# Reshaping a minibinder for a Clostridiales acetyltransferase

The target is an acetyltransferase (GNAT) domain-containing protein from a Clostridiales bacterium: MLNRNQIQGYLAYDGDLSVGWCNAADIESYAGFVPDFARKNTCGKTISIVCFEIAPEYRGKGIALAFIDRVCSDAKTKGYAAVEGYAKLSDERNDFDYQGPVRLYQKAGFVEVTRENGQIVMRKTL

The starting design is a 63-residue minibinder: SILIEPQTIEYKKDDEKMKLLDKYEEDGYTIYEFEVELKNRLFVAVFYEDEDGNLVLIYVRIA

In silico complex, binder last:
């Protein structure tokens, strides 16, 4: 077990103001709360996107999609085989930034590969 | 113009950008919450402690 004092992800910002964060790193960094989907990934070297946090005033502007596109671009440059995301089955209206979280990943070129623990595993081969 | 960049947040003893806000038990896990300042916004990074005592990030929220 690596003993790390680092958090790796992506920051979205507008000038000098942070407007969002995306938690994305090598899937092996996410042992723990998400062990089932980490253990079932057999497609080679993989980046997992596990959360988005976008300031309410910046939602609905395509930032989540922009996060995903940047993660995929960087992963490809680094020689990763795939990127995964974990879409919710929720259809609550207050999730407008995630209007059908599956649809967000589909826009980025991801496909559904399985469903686990109330989540839909979405993957894009690089 | 919104920019997206990779970011590494280092958990450092002497870095005033990151401080412990809370430690508590939930659903059999020990949870740690840290405040982190990034580009003029405060975030809360939430970790659980694994079996070996390592902190594993769960999520980040705006403070």
């Amino acid at each position: 077990m690596l003993n790390r004092n680092q958090i790796q992800g992506y920051l979205a910002y507008d000038g000098d103001l942070s407007v969002g964060w995306c938690n994305a790193a090598d899937i092996e960094s996410y042992a723990g709360f998400v062990p089932d989907f980490a253990r079932k990934n057999t497609c080679g070297k993989t980046i997992s996107i596990v959360c988005f946090e976008i300031a309410p005033e910046y939602r609905g502007k395509g930032i989540a999609l922009a996060f995903i596109d940047r993660v995929c671009s960087d992963a490809k440059t680094k020689g990763y085989a795939a990127v995964e995301g974990y879409a919710k089955l929720s259809d609550e209206r207050n999730d407008f930034d995630y209007q059908g979280p599956v649809r967000l990943y589909q826009k980025a070129g991801f496909v559904e590969v399985t469903r686990e623990n109330g989540q839909i595993v979405m993957r894009k081969t690089l | 113009s919104i920019l997206i960049e990779p970011q590494t947040i280092e958990y450092k003893k002497d870095d005033e950008k990151m401080k412990l806000l809370d430690k508590y038990e939930e659903d059999g896990y020990t949870i740690y919450e840290f405040e982190v300042e990034l580009k003029n916004r405060l975030f809360v990074a939430v970790f659980y402690e694994d079996e070996d005592g390592n902190l594993v990030l769960i999520y980040v929220r705006i403070a």

The binder's first strand pairs with a target strand through backbone hydrogen bonds to target I7, G9, L11 and Y13. Its third, fourth and fifth strands cover neighboring surface, including target S18, W21, F33 and E53.

All structures and binding effects here are computed, and none has been tested experimentally. Each design is compared with the baseline, the best design so far. Substitutions always refer to the binder.

## 1. I62->G

Binder I62, in the fifth strand, rests against target E53 and A55, and its backbone hydrogen-bonds to that glutamate. The predicted consequence of I62->G is weakened binding.

Glycine only grazes target E53, and the hydrogen bond disappears. Removing the side chain probably costs packing and loosens the strand's end.

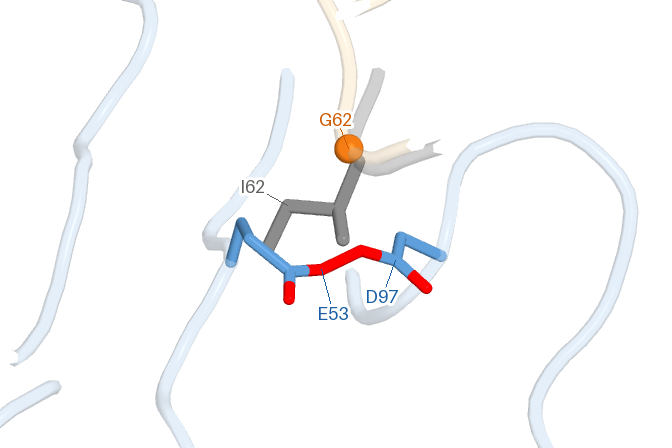
I62->G near target E53 and D97, with the old binder overlaid on the new pose, the old side chain gray, the new residue orange and target residues blue. Throughout, dashed lines are the polar contacts of just the one model drawn; the description keeps to bonds found in a majority of the models.

## 2. I62->L

The same isoleucine, against target E53 and A55, now becomes its isomer leucine. In the models, I62->L appears to boost binding, and it becomes the baseline.

Leucine keeps both interactions with target E53 and trades target A55 for I54. Binder M18 and A45 also meet target I7, and binder F43 meets target W21. Branching farther from the backbone may fit this spot better.

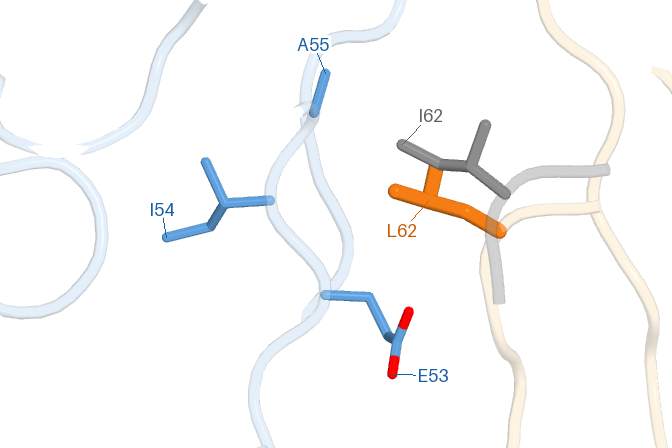
I62->L beside target E53, I54 and A55.

## 3. L3->K

Binder L3, in the first strand, pairs backbones with target Y13 and lies against it. As a result of L3->K, much predicted affinity is lost.

Lysine retains both contacts, so they don't explain the drop, although binder M18 and V36 lose target I7. An aromatic neighbor may prefer leucine's nonpolar surface.

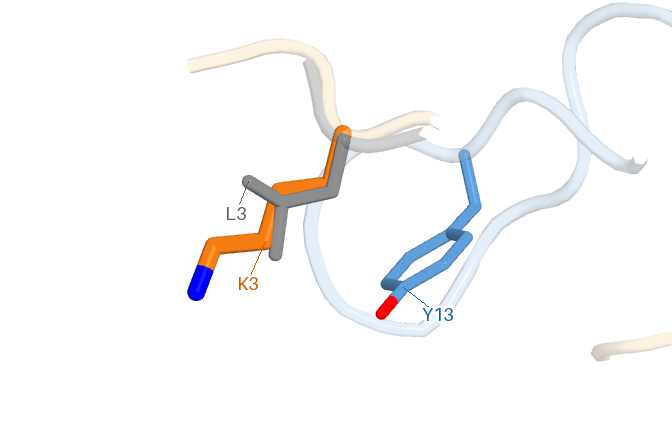
L3->K beside target Y13.

## 4. S1->K

Binder S1, at the chain's tip, only brushes target Y13, D14 and G15. Our model estimates that S1->K leaves binding about the same, so serine stays.

Lysine touches those residues just as lightly, which suggests it is too loosely engaged to benefit from the acidic target D14.

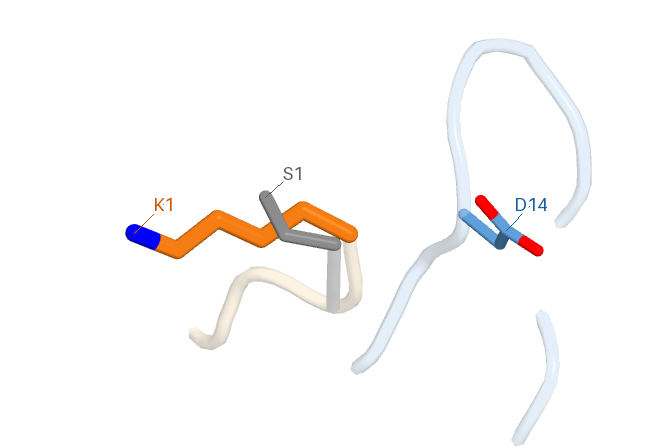
S1->K near target D14.

## 5. Y48->Q

Binder Y48, in the fourth strand, leans on target F33. Introduced into the binder, Y48->Q gives a predicted affinity that is severely compromised.

Glutamine merely skims target G32 and F33, and binder F43 loses target L11 and W21. A smaller, polar amide is probably a poor replacement for one aromatic ring meeting another.

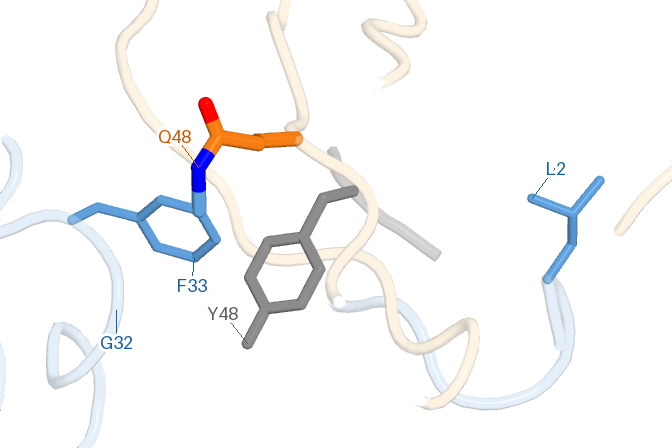
Y48->Q with target L2, G32 and F33.

## 6. R41->H

Binder R41, in the fourth strand, forms a salt bridge with target E57, touches target S18 and hydrogen-bonds to that serine's backbone. Put simply, R41->H is predicted to make the binder stick far less tightly.

Only the packing against target S18 survives. Histidine is shorter and mostly uncharged, which likely explains why both polar links go.

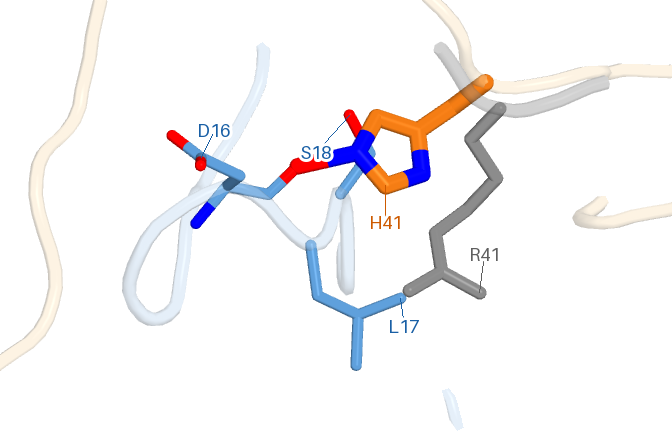
R41->H near target D16, L17 and S18, with the old binder overlaid on the new pose.

## 7. L55->T

Binder L55, in the fifth strand, hydrogen-bonds to target N5 through its backbone. The computed consequence of L55->T is roughly preserved binding, and leucine stays.

Threonine loses those bonds and only brushes target R4. New contacts, from binder T8 to target Q8 and binder I9 to target W21, may compensate.

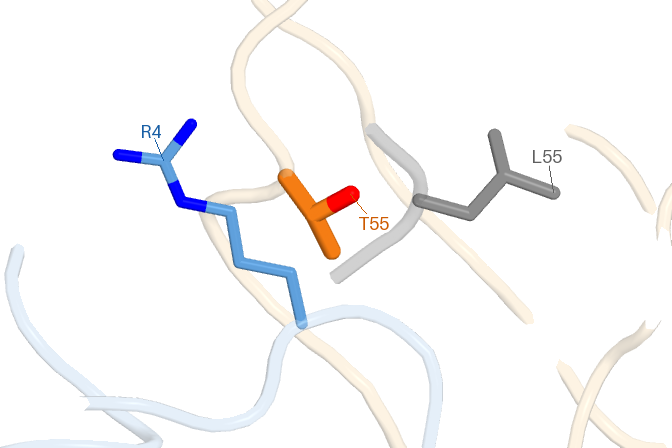
L55->T near target R4, with the old binder overlaid on the new pose.

## 8. Q7->D

Binder Q7, in the first strand, pairs backbones with target G9 and lies against target L11 and W21. In the models, Q7->D appears to compromise binding badly.

Aspartate keeps target G9 and W21 but loses target L11. Its shorter reach and a negative charge beside nonpolar residues are plausible causes.

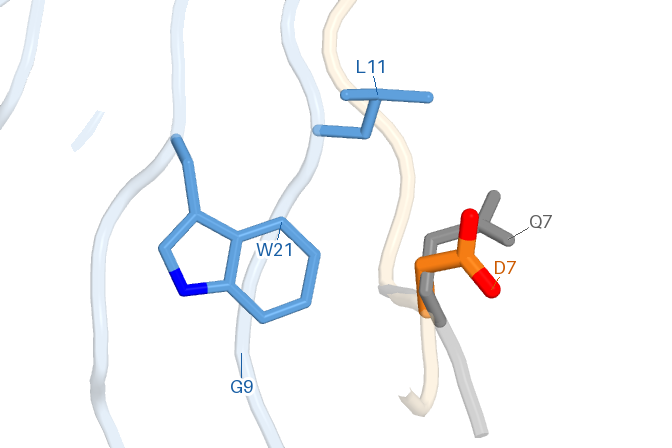
Q7->D with target G9, L11 and W21.

## 9. I31->Y

Binder I31, in the third strand, makes no consistent contact with the target. As a result of I31->Y, predicted affinity falls sharply.

Tyrosine finds no lasting partner either, but binder M18, V36 and A45 lose target I7 while binder I9 gains it. The bulky ring may act indirectly, by disturbing the binder's own packing.

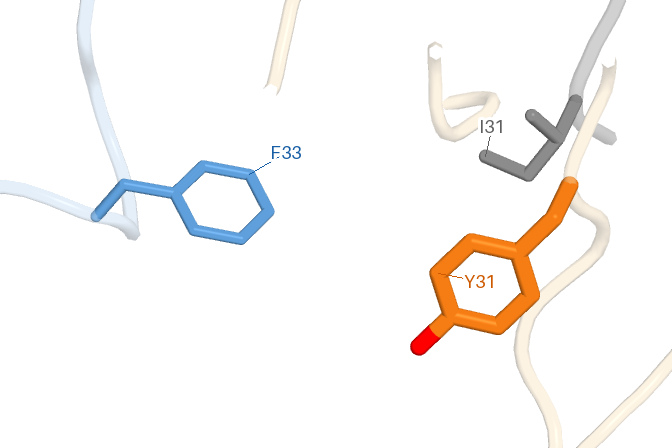
I31->Y with target F33.

## 10. T8->K

Binder T8, in the first strand, sits against target Q6. Our model estimates that T8->K boosts binding, so it joins I62->L in the baseline.

Lysine touches the same glutamine and no other contacts change, leaving the gain unexplained.

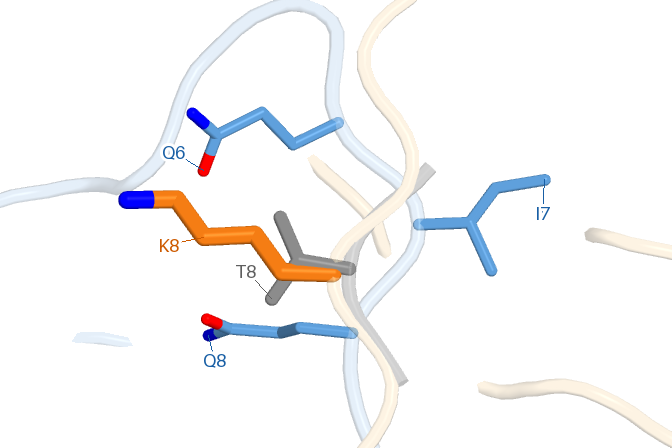
T8->K beside target Q6, I7 and Q8.

## 11. E10->D

Binder E10, farther along that strand, touches and hydrogen-bonds to target Q6. Introduced into the binder, E10->D gives a predicted affinity that is essentially conserved, and glutamate stays.

Aspartate keeps the charge and both interactions, so the extra length seems dispensable.

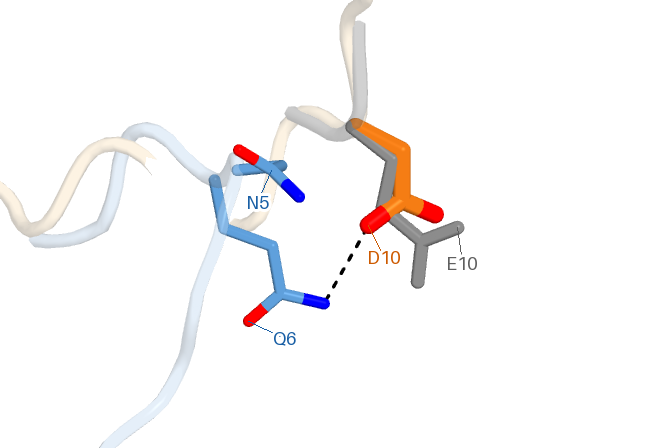
E10->D beside target N5 and Q6.

## 12. L57->V

Binder L57, in the fifth strand, nestles against target I7 and Q8. Put simply, L57->V makes the modeled grip much weaker.

Valine loses both, making only glancing contact with target Q6, N23, S29 and Y30. Binder V60 also loses its backbone hydrogen bond to target N23. The shorter side chain may fail to hold this strand in position.

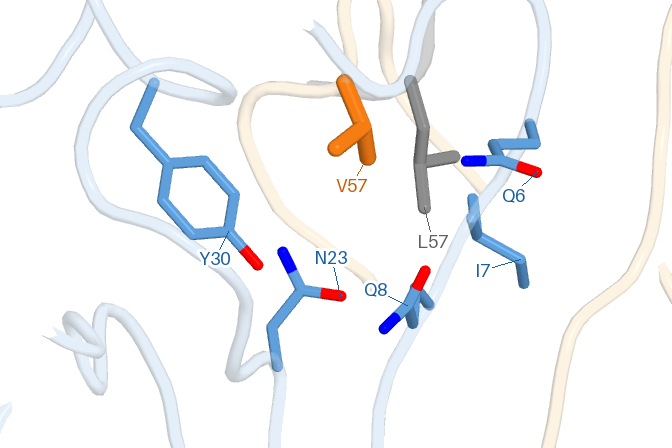
L57->V with target Q6, I7, Q8, N23 and Y30.

## 13. D27->K

Binder D27 lies in a loop with no regular target partner. The expected consequence of D27->K is largely unchanged binding, so aspartate stays.

Lysine doesn't engage the target either. The position is probably too remote for a charge reversal to matter.

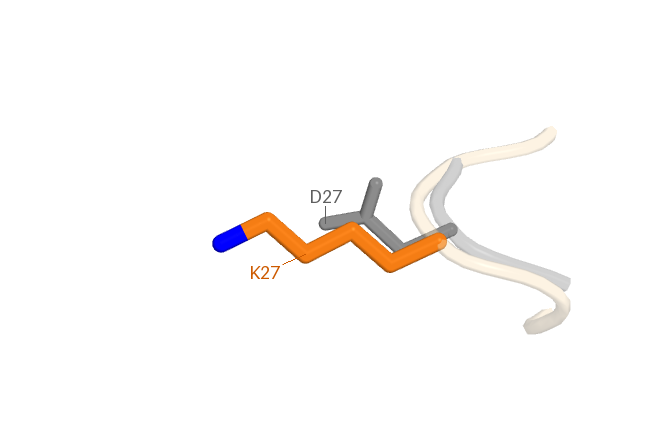
D27->K, with no target residue close enough to draw.

## 14. F43->T

Binder F43, in the fourth strand, presses against target L11, S18 and W21. In the models, F43->T appears to weaken binding greatly.

Threonine holds none of these contacts, and the backbone bonds from binder I9 and Y11 to target I7 and N5 disappear. It is likely too small to cover this mostly nonpolar patch.

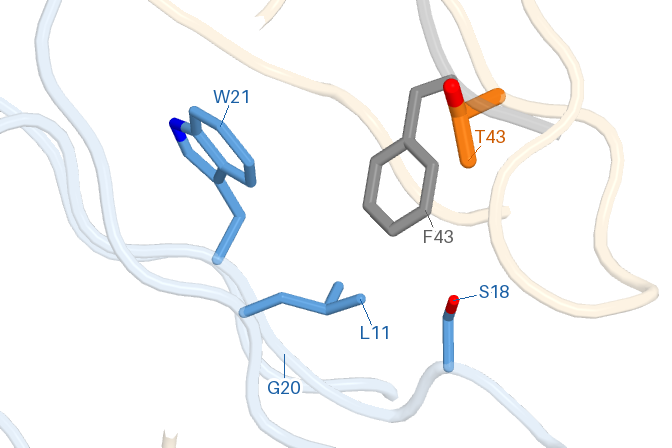
F43->T with target L11, S18, G20 and W21.

## 15. F43->S

The same phenylalanine, against target L11, S18 and W21, now becomes serine. As a result of F43->S, a great deal of computed affinity is lost.

Serine also leaves the patch unengaged, and binder F47 loses target I7. With two small polar residues faring alike, the missing hydrophobic bulk is the likely cause.

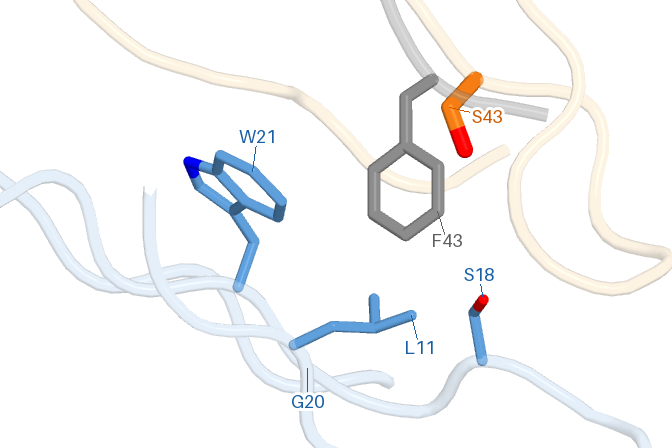
F43->S with target L11, S18, G20 and W21.

## 16. L55->Y

Binder L55, whose backbone bonds to target N5, now receives an aromatic ring. Our model estimates that L55->Y makes little difference to binding, and it is not carried forward.

Tyrosine keeps those bonds. Together with the threonine result, this suggests that the side chain contributes little here.

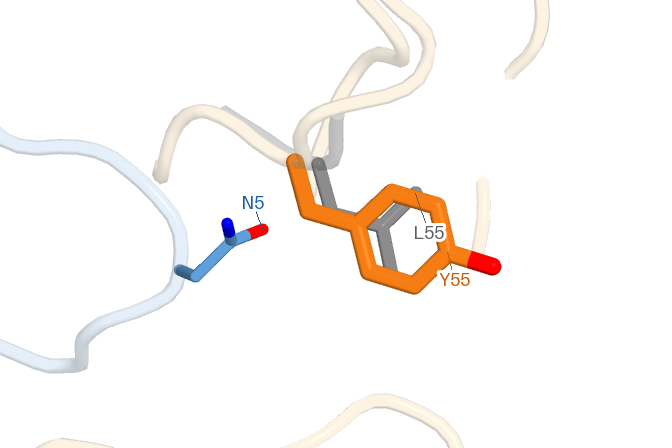
L55->Y beside target N5.

## 17. N40->D

Binder N40, in the loop before the fourth strand, hydrogen-bonds to the backbone of target D16. Introduced into the binder, N40->D gives a predicted affinity that is far lower.

Aspartate loses the bond and only grazes target D16 and L17. It lacks asparagine's hydrogen-bond donor, and its charge may be repelled by target D16.

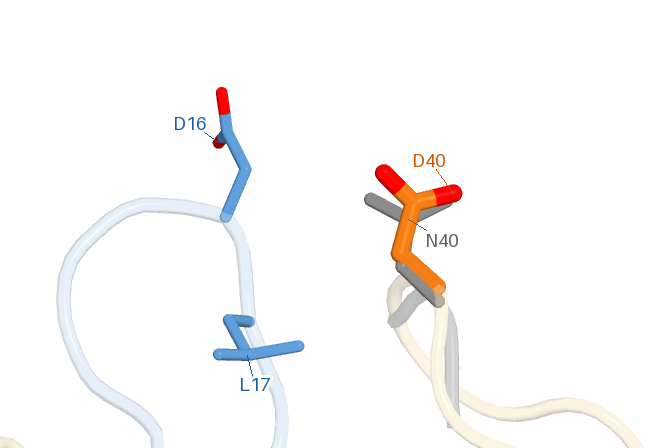
N40->D near target D16 and L17.

## What this target wants

The best design carries I62->L + T8->K and is predicted to bind far better than the start, with a confidently modeled interface: SILIEPQKIEYKKDDEKMKLLDKYEEDGYTIYEFEVELKNRLFVAVFYEDEDGNLVLIYVRLA

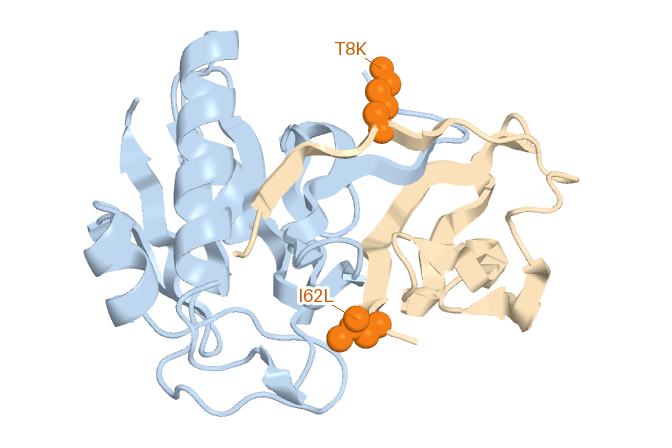
The final complex, with the target pale blue, the binder pale orange and the side chains from I62->L + T8->K as orange spheres.

The predictions favor a binder that pairs its first strand with the target's and supports that pairing with sizable hydrophobic side chains. Binder L3 lies against target Y13, binder F43 covers target L11 and W21, and binder L57 reaches target I7. At binder position 62, leucine beats isoleucine, which beats glycine. Tyrosine is favored over glutamine at binder position 48, although its contact with target F33 is not a steady feature of the final model.

The favored polar residues have the reach and chemistry to meet specific partners: binder R41 for target E57 and S18, binder N40 for the backbone of target D16, and uncharged binder Q7 beside target L11 and W21. Lysine is preferred to threonine at binder position 8, for unclear reasons. Binder positions 1, 10, 27 and 55 tolerate the substitutions tried.

On the binder, the models argue against shrinking the hydrophobic anchors, putting lysine at position 3 or aspartate at 7 or 40, and placing a bulky tyrosine at 31, even though that position has no steady contact with the target.